Tuning a nanobody against a sigma-70 family sigma factor

The target is a sigma-70 family RNA polymerase sigma factor from Actinomycetes: MPHEAPGEAPDDERRFTAIYDDCRQRVWAYAAARAGRQIADEVVSETFAVAWRRLRDVPDPPLPWLLGVARNVLRENHRAERRREAFAQELRRWTAESAGGITGDIAGDIADDVAERHAMLRALGALPEADREVLILVAWQGLTPRDAARVLGCSSAALRVRLHRARRRLRRAADDPPSDEAPARRAAQRPPVQIISEELS

The starting binder is a nanobody: QVQLQESGGGLVQAGGSLRLSCAASGSSINQHIMGWYRQAPGKQRELVAVILMILTRYADSVKGRFTISRDNAKNTVYLQMDSLRPEDTAVYYCNALLVPDPGLDYWGQGTQVTVSS

Here is the predicted structure of the unmutated complex.
């Protein structure tokens, strides 16, 4: 059944503008964290084109719905391999920009700091895409497990299991080198002060 | 644009504890690598601790004594400092680096920590 064009009511245009202004940056940041800056621009454009066409379907609050649309756009129009490479390029750009962001008066301390932050970003980039996605939705976007599960199309219980695994894998990736897979290191890790055992890379 | 405000510094005896807070405004700390740095008089600014999501890293000199944490609901990052030593005396700075669009670090004004022997 064809739907009516949304821009014909004054309230529709006003409501869309409010949604766009409130959520555009969040949608962009989600897409950039998934697939890099270049792909993020395309995802934002398409996500809000969908939101305009389906304005009556957009709930309040709109963000989980918008992230669901953005997720679908990413999955349908971009391969996981391309997204991973685009994200890796973004990580390299972030490293270069961090190194050059302050004039080199304190280059030694800045270089060590860049290495630490780069190691953390590299650990995030090394995760399987599904694990990175869960972390971005919950830890980065701040969605409740219920809302993140809605975006992913799974139960809240399944989301919590996936989140636990993603966190564990992220921590393990951050502890490499010498080995991300070393059973003795993993077994010897201190309970949840999680903070102390990570090495400088 | 992020604005950062540190608090919780002060004078403490060696072996004591302090908790620093960094309240952020202008953007969510979720989207940033958050960190604590310190600068003692006549010395270079040095990394103390950083946090990204659940990942944390510490300078060797503070491992086991300092703990970085965050409260996303309050948009605040903390540094719990235990077993303080006189060499921990410094101005402590909060830092934020935006992950999806890194170009510039954002820095707070700093809070003084003085550890007397």
């Amino acid at each position: 059944m064809p739907h009516e064009a949304p821009g014909e009511a004054p309230d529709d245009e006003r409501r869309f503008t409010a949604i766009y202004d409130d959520c555009r940056q969040r949608v962009w940041a989600y897409a950039a964290a998934r697939a890099g800056r270049q792909i993020a621009d395309e995802v934002v454009s398409e996500t809000f084109a969908v939101a305009w066409r389906r304005l009556r379907d957009v709930p309040d609050p709109p963000l989980p719905w918008l992230l669901g649309v953005a997720r679908n756009v990413l999955r349908e129009n971009h391969r996981a391999e391309r997204r991973r490479e685009a994200f890796a390029q973004e990580l390299r750009r972030w490293t270069a920009e961090s190194a050059g962001g302050i004039t080199g008066d304190i280059a030694g301390d800045i270089a060590d700091d860049v290495a630490e932050r780069h190691a953390m970003l590299r650990a995030l980039g090394a995760l399987p895409e599904a694990d990175r996605e869960v972390l971005i939705l919950v830890a980065w976007q701040g969605l409740t497990p219920r809302d993140a599960a809605r975006v992913l199309g799974c139960s809240s219980a399944a989301l919590r299991v996936r989140l636990h695994r993603a966190r564990r894998r992220l921590r393990r990736a951050a502890d490499d080198p010498p080995s991300d897979e070393a059973p003795a290191r993993r077994a010897a890790q201190r309970p949840p002060v999680q903070i102390i055992s990570e090495e400088l890379s | 644009q992020v604005q950062l405000q540190e608090s919780g510094g002060g004078l403490v005896q060696a072996g004591g504890s302090l908790r620093l807070s960094c309240a952020a405004s202008g953007s969510s700390i979720n989207q940033h690598i958050m960190g604590w740095y310190r600068q003692a008089p006549g010395k270079q600014r040095e990394l103390v601790a950083v946090i990204l999501m659940i990942l944390t890293r510490y300078a060797d000199s503070v491992k086991g004594r300092f703990t970085i944490s965050r409260d996303n609901a309050k948009n605040t990052v903390y540094l719990q400092m235990d077993s303080l030593r006189p060499e921990d005396t410094a101005v402590y700075y909060c830092n934020a680096l935006l992950v999806p669009d890194p170009g510039l670090d954002y820095w707070g004004q700093g809070t003084q920590v003085t550890v007397s022997s």

The site is mostly helical. The binder's CDR2 loop lies on a hydrophobic patch that includes target Met120, Leu124, Leu135 and Leu170. CDR1 and CDR3 meet at target Trp140, and CDR3 extends to target Trp28 and Trp94. Target Asp113, Glu116 and Arg117 form a charged strip alongside.

All structures and outcomes here are computed, so the verdicts reflect predictions and not measured affinities. Residues are numbered sequentially along each chain, without an antibody scheme. Every substitution is made in the best binder so far, called the baseline.

Trial 1. What do p.Gln31Leu, p.Ile54Val, p.Leu55Trp and p.Pro102Lys do together? Binder Gln31 rests on target Trp140 and Pro102 on target Trp94, while Ile54 and Leu55 cover target Met120, Arg167, Leu170 and Ala174. Prediction: the set is expected to impair binding severely. No reliable pose emerges, and the blame cannot be assigned to any one substitution. The starting design remains the baseline.

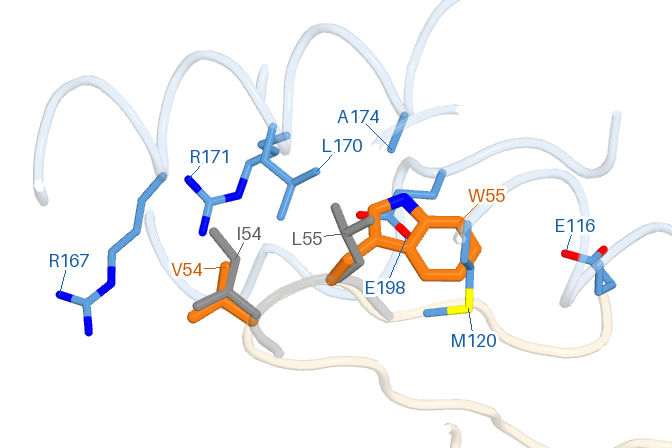
Binder p.Leu55Trp and p.Ile54Val are laid onto the earlier pose near target Met120, Arg167 and Leu170, with old side chains gray, new ones orange and target residues blue. Throughout, dashed lines are the polar contacts of just the one model drawn; the text follows the consensus of the predictions, so the two can differ.

Trial 2. How does p.Val99Arg fare? Binder Val99 sits against target Trp94, Leu121 and Trp140, with a backbone hydrogen bond to Trp94. Prediction: arginine is predicted to impair binding and is dropped. The complex cannot be modelled with confidence, but a long, charged side chain probably suits these nonpolar neighbours poorly.

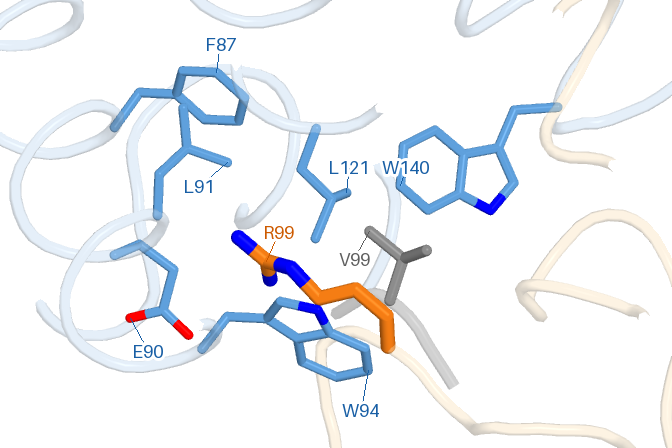
Binder p.Val99Arg is shown among target Trp94, Leu121 and Trp140.

Trial 3. What follows from p.Met53Thr? Binder Met53 reaches target Leu124, Leu135, Ala139 and Trp140. Prediction: modelled binding is impaired, so methionine stays. The variant's placement is uncertain. Threonine is short and polar, and likely cannot fill the hydrophobic space that flexible methionine occupies.

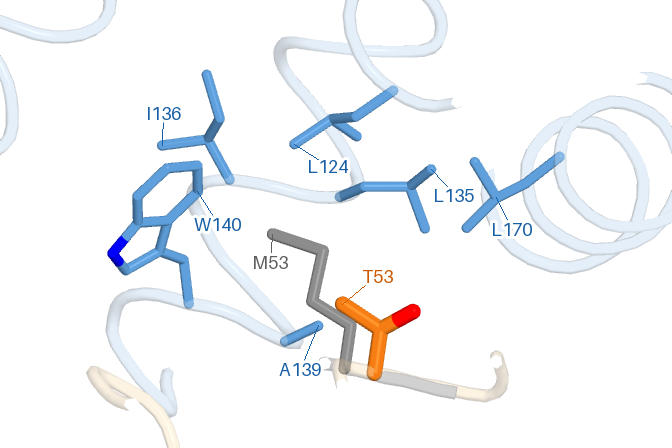
Binder p.Met53Thr appears with target Leu124, Leu135, Ala139 and Trp140.

Trial 4. What is the effect of p.Ile33Lys? Binder Ile33 lies against target Arg117 and Leu121. Prediction: lysine is predicted to impair binding greatly and is set aside. There is no trustworthy pose to inspect, though a positive charge between an arginine and a leucine would plausibly bring both repulsion and a cost for shedding water.

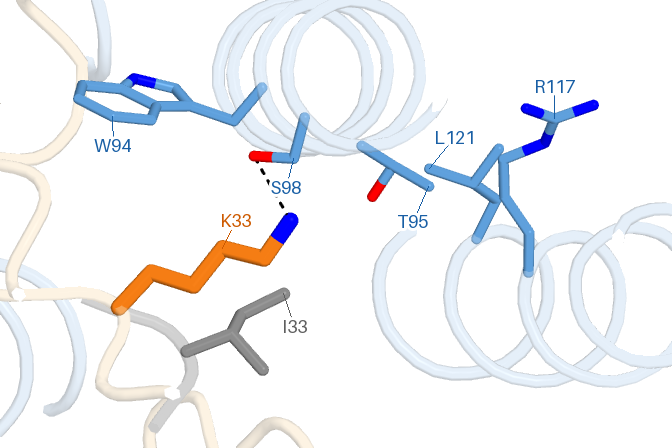
Binder p.Ile33Lys is drawn beside target Arg117 and Leu121.

Trial 5. What happens with p.Ile29Val, p.Val99Ile, p.Pro100Leu and p.Pro102Leu? Binder Ile29 has no consistent partner. Val99 touches target Trp94, Leu121 and Trp140, Pro100 touches target Trp28, Ala29 and Trp140, and Pro102 touches target Trp94. Prediction: computed binding is about the same, and the baseline stands. In a shifted pose, binder Leu100 meets target Ala32 and Ala33 and makes a backbone hydrogen bond to Arg37. Binder Leu102 keeps target Trp94, but Ile99 retains only target Trp140. Gains and losses may cancel.

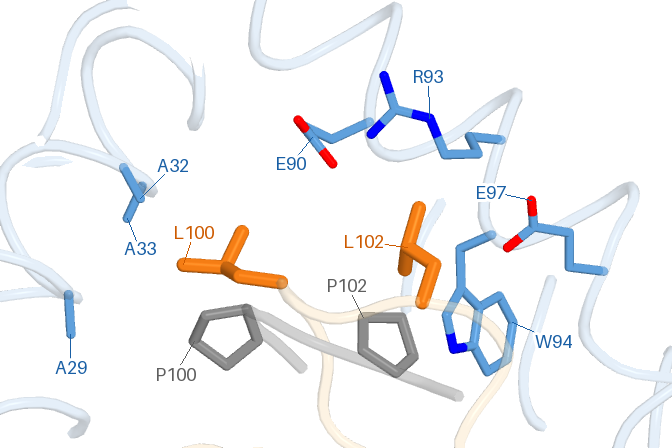
Binder p.Pro100Leu and p.Pro102Leu are shown with target Ala32, Ala33 and Trp94.

Trial 6. How does the design respond to p.Ile51Val? Binder Ile51 only grazes target Met120. Prediction: binding is expected to be essentially unchanged, so isoleucine stays. Valine brushes target Met120 and Ile196. Elsewhere, binder Lys63 meets target Pro191, and binder Arg57 nears the like charge of target Arg190. Trimming such a peripheral side chain seems to matter little.

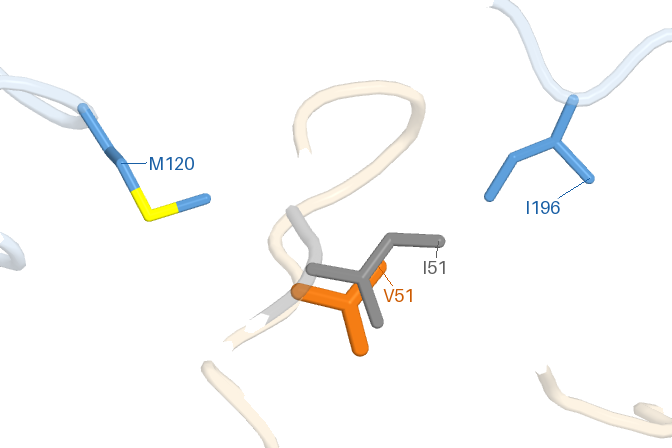
Binder p.Ile51Val appears near target Met120 and Ile196.

Trial 7. What comes of pairing p.Pro100Leu with p.Asp105Glu? Binder Pro100 contacts target Trp28, Ala29 and Trp140, while Asp105 forms a salt bridge with target Arg117, close to the negative target Asp113. Prediction: the pair is predicted to improve binding and enters the baseline. Binder Leu100 lies against target Ala32 and Glu90, its backbone hydrogen bonding to target Arg37. Glu105 keeps the salt bridge without the nearby like charge, and binder Leu97 replaces Val99 in packing against target Trp94. Reduced repulsion and a reseated loop could both contribute.

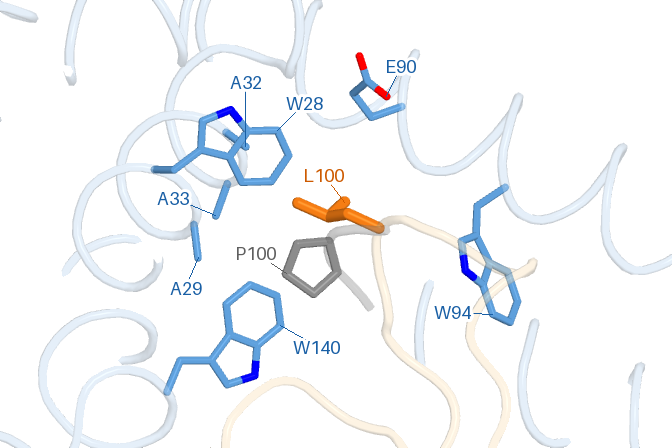
Binder p.Pro100Leu is drawn with target Trp28, Ala32, Glu90 and Trp140.

Trial 8. What does p.Leu52Ala do? In the new baseline, binder Leu52 presses on target Met120 and Leu121. Prediction: alanine sharply impairs predicted binding and is discarded. No dependable pose is found. Cutting leucine back to a methyl group probably leaves a gap in the hydrophobic centre of the interface.

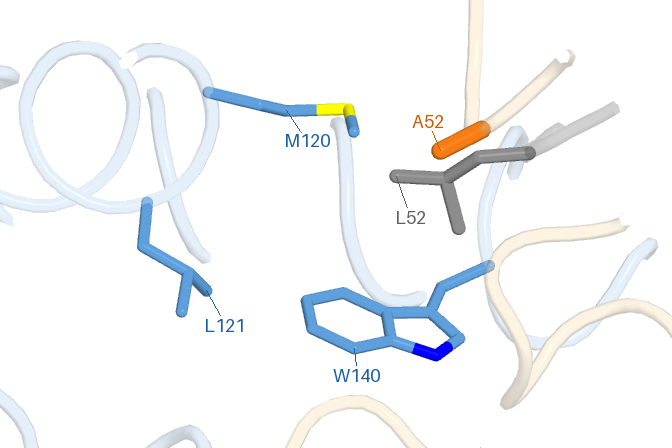
Binder p.Leu52Ala is shown beside target Met120, Leu121 and Trp140.

Trial 9. Where does p.Asp101Phe lead? Binder Asp101 began with a salt bridge to target Arg37, but in this baseline it merely skims target Trp94. Prediction: phenylalanine is predicted to improve binding and is carried forward. The binder shifts, with Phe101 against target Trp28 and Ala29 and its backbone hydrogen bonded to target Trp94, which binder Pro102 releases. The likely gain comes from exchanging an underused charge for a ring that covers nonpolar surface.

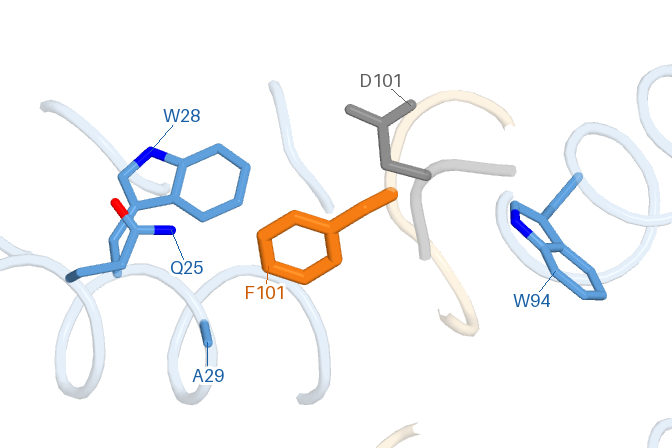
Binder p.Asp101Phe appears with target Trp28, Ala29 and Trp94.

Trial 10. How do p.Gln31Met and p.Pro102Leu fare together? Binder Gln31 leans on target Trp140, and Pro102 now scarcely reaches target Arg37. Prediction: the pair is expected to impair binding greatly, and neither is kept. Met31 adds target Ala29, while Leu102 remains marginal. As the pose moves, binder Leu52 gains target Trp140, but binder Ile33, Leu100 and Phe101 lose target Leu121, Glu90 and Ala29, respectively. This trial alone cannot separate the two substitutions.

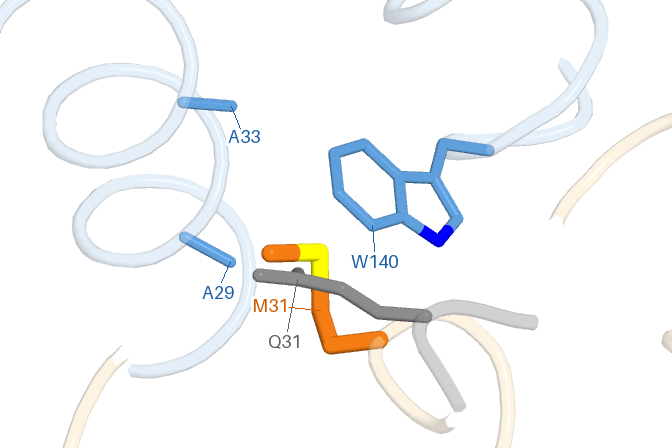
Binder p.Gln31Met is drawn near target Ala29, Ala33 and Trp140.

Trial 11. What does p.Gln31Met do alone, replacing the glutamine beside target Trp140? Prediction: modelled binding is severely impaired, so the baseline holds. The pose shifts and Met31 again touches target Ala29 and Trp140. Among other rearrangements, binder Phe101 loses target Ala29 and binder Leu100 loses target Ala33. Methionine is thus enough to cause a large setback, perhaps by intruding on surface that CDR3 uses.

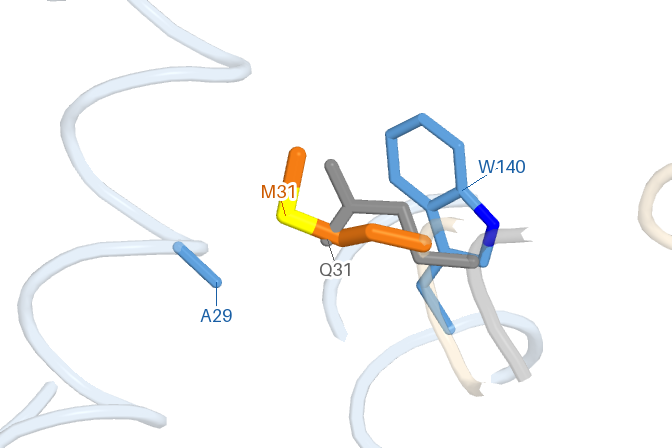
Binder p.Gln31Met is shown with target Ala29 and Trp140.

Trial 12. What results from p.Asn30Tyr with p.Leu52Trp? Binder Asn30 touches target Trp140 and hydrogen bonds to its backbone, while Leu52 contacts target Met120 and Leu121. Prediction: these are predicted to impair binding and are left behind. In an altered pose, Tyr30 moves to target Gln141 and Gly142, giving up the hydrogen bond. Trp52 adds target Leu124 and Trp140, but binder Ile33, Leu100 and Phe101 each lose some packing. The missing bond, the extra bulk or both could be responsible.

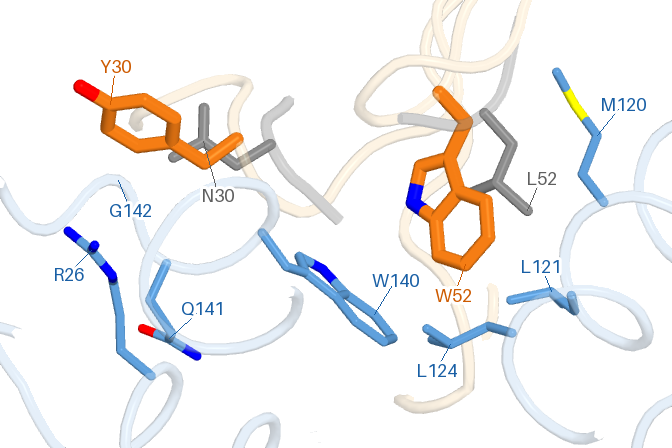
Binder p.Asn30Tyr and p.Leu52Trp appear among target Met120, Leu124, Trp140 and Gln141.

Trial 13. What about p.Ile33Arg and p.Leu100Asp? Binder Ile33 adjoins target Arg117 and Leu121, and Leu100 now nestles among target Ala33, Glu90, Leu91 and Trp140. Prediction: the combination heavily impairs computed binding and is rejected. The binder cannot be placed reliably. Each substitution puts a charge into a packed position near a like charge, so either might be costly.

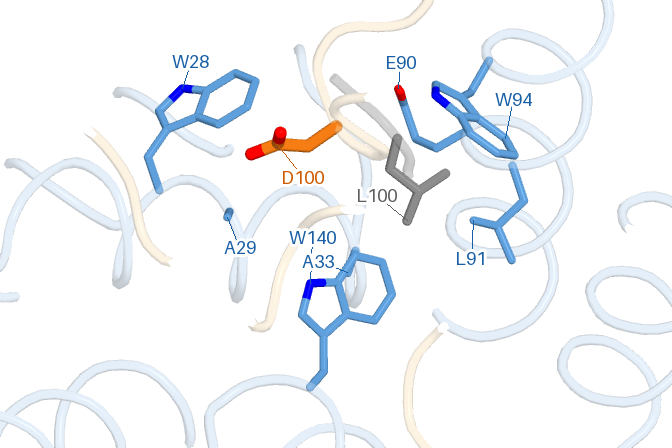
Binder p.Leu100Asp is drawn with target Ala33, Glu90, Leu91 and Trp140.

Trial 14. How does p.Gln31Phe compare with the glutamine resting on target Trp140? Prediction: phenylalanine is predicted to impair binding greatly, and glutamine stays. The ring touches target Ala29, Trp140 and Gln141, while the pose shifts and binder Phe101 loses both target Ala29 and its hydrogen bond to target Trp94. As with methionine, a more hydrophobic residue gains local contacts but may unsettle the neighbouring loop.

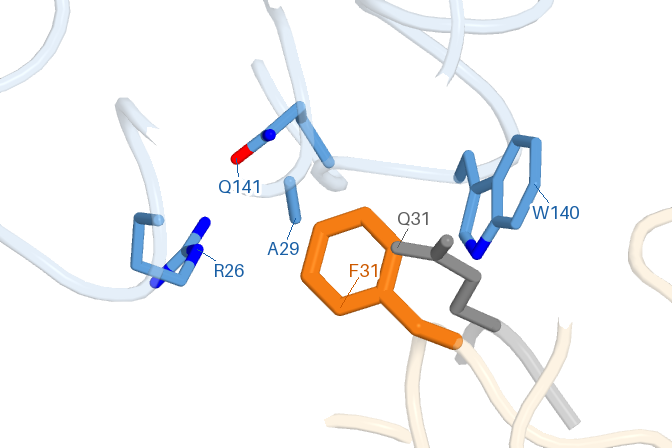
Binder p.Gln31Phe is shown beside target Ala29, Trp140 and Gln141.

Trial 15. What do p.Ile54Tyr, p.Thr56Asn, p.Arg57Lys and p.Leu97Tyr do as a group? Binder Ile54 contacts target Arg167 and Leu170, Thr56 grazes target Pro192 and Gln194, and Leu97 meets target Trp94 and Arg117. Binder Arg57 forms a salt bridge with target Glu116, touches Met120 and Pro191, and hydrogen bonds to the Ala174 backbone. Prediction: expected binding hardly changes, and the baseline is retained. The pose moves, with Tyr54 reaching target Leu135 and Ala139 and Tyr97 adding target Ser98, but Lys57 lacks the salt bridge. These effects may offset each other. Binder Phe101 loses the same contacts as in trial 14, so those losses alone do not explain the penalty at position 31.

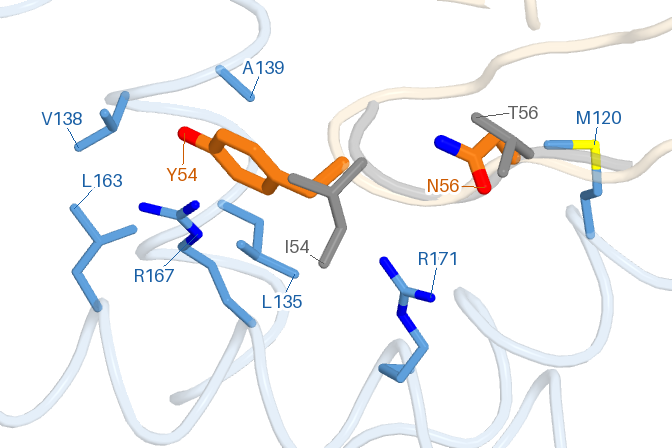
Binder p.Ile54Tyr and p.Thr56Asn appear with target Met120, Leu135, Ala139 and Arg167.

Trial 16. What happens with p.Ile33Leu, p.Ile54Phe, p.Arg57Lys and p.Pro102Leu? Binder Ile33 touches target Arg117 and Leu121, Ile54 touches target Arg167 and Leu170, Arg57 pairs with target Glu116, and Pro102 brushes target Arg37. Prediction: the set is predicted to improve binding and becomes the baseline. In a shifted pose, Leu33 keeps the same partners and Lys57 keeps the salt bridge. Phe54 spreads across target Leu135, Ala139, Arg167 and Ile195. Leu102 meets target Trp94 and takes over target Glu90 and Leu91 from binder Leu100. Broader hydrophobic packing is a plausible cause, though no single substitution can be credited.

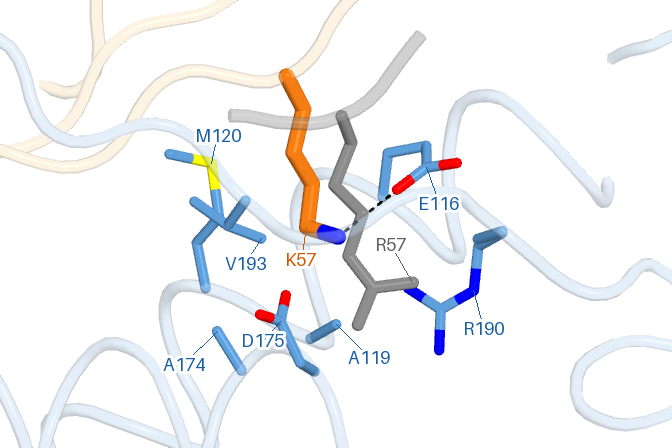
Binder p.Arg57Lys is drawn near target Glu116, Met120 and Ala174.

The best design overall comes from trial 16 and is predicted to bind far better than the start. It carries p.Ile33Leu, p.Ile54Phe, p.Arg57Lys, p.Pro100Leu, p.Asp101Phe, p.Pro102Leu and p.Asp105Glu.

Its sequence is: QVQLQESGGGLVQAGGSLRLSCAASGSSINQHLMGWYRQAPGKQRELVAVILMFLTKYADSVKGRFTISRDNAKNTVYLQMDSLRPEDTAVYYCNALLVLFLGLEYWGQGTQVTVSS

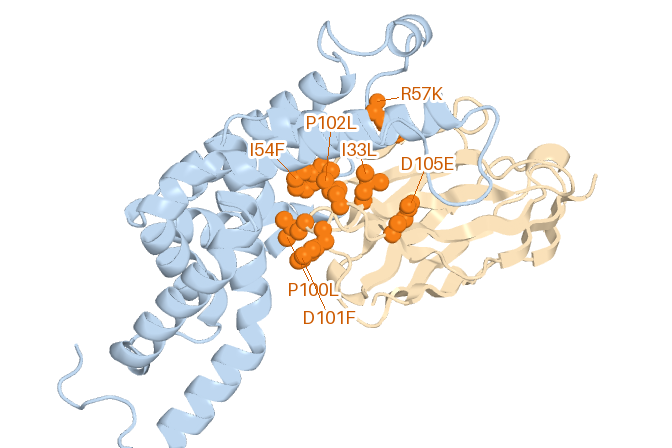
The whole final complex shows the target in pale blue and the binder in pale orange, with side chains that differ from the start as orange spheres.

What does this target want from a binder? The predictions favor a broad hydrophobic face. In CDR2, that means keeping binder Leu52 and Met53 against the patch around target Met120, Leu124 and Leu135, with Phe54 and Leu55 extending the cover. Binder position 33 suits isoleucine or leucine beside target Leu121. In CDR3, the favored arrangement is a nonpolar run of Val99, Leu100, Phe101 and Leu102 across target Trp28, Trp94 and Trp140. Of the adopted substitutions, only p.Asp101Phe shows its benefit in isolation.

Polar residues have specific places. The favored design keeps binder Asn30 and Gln31 at target Trp140, a positive side chain at binder position 57 for target Glu116, and a negative one at 105 for target Arg117.

The predictions argue against shrinking binder positions 52 or 53, placing a positive charge at 33 or 99, and replacing Gln31 with a large hydrophobic residue. Aspartate at 100, tyrosine at 30 and tryptophan at 52 are also suspect, although each appears only in combination. Added bulk is best judged by how the whole interface settles around it, since a side chain can gain contacts while predicted binding falls.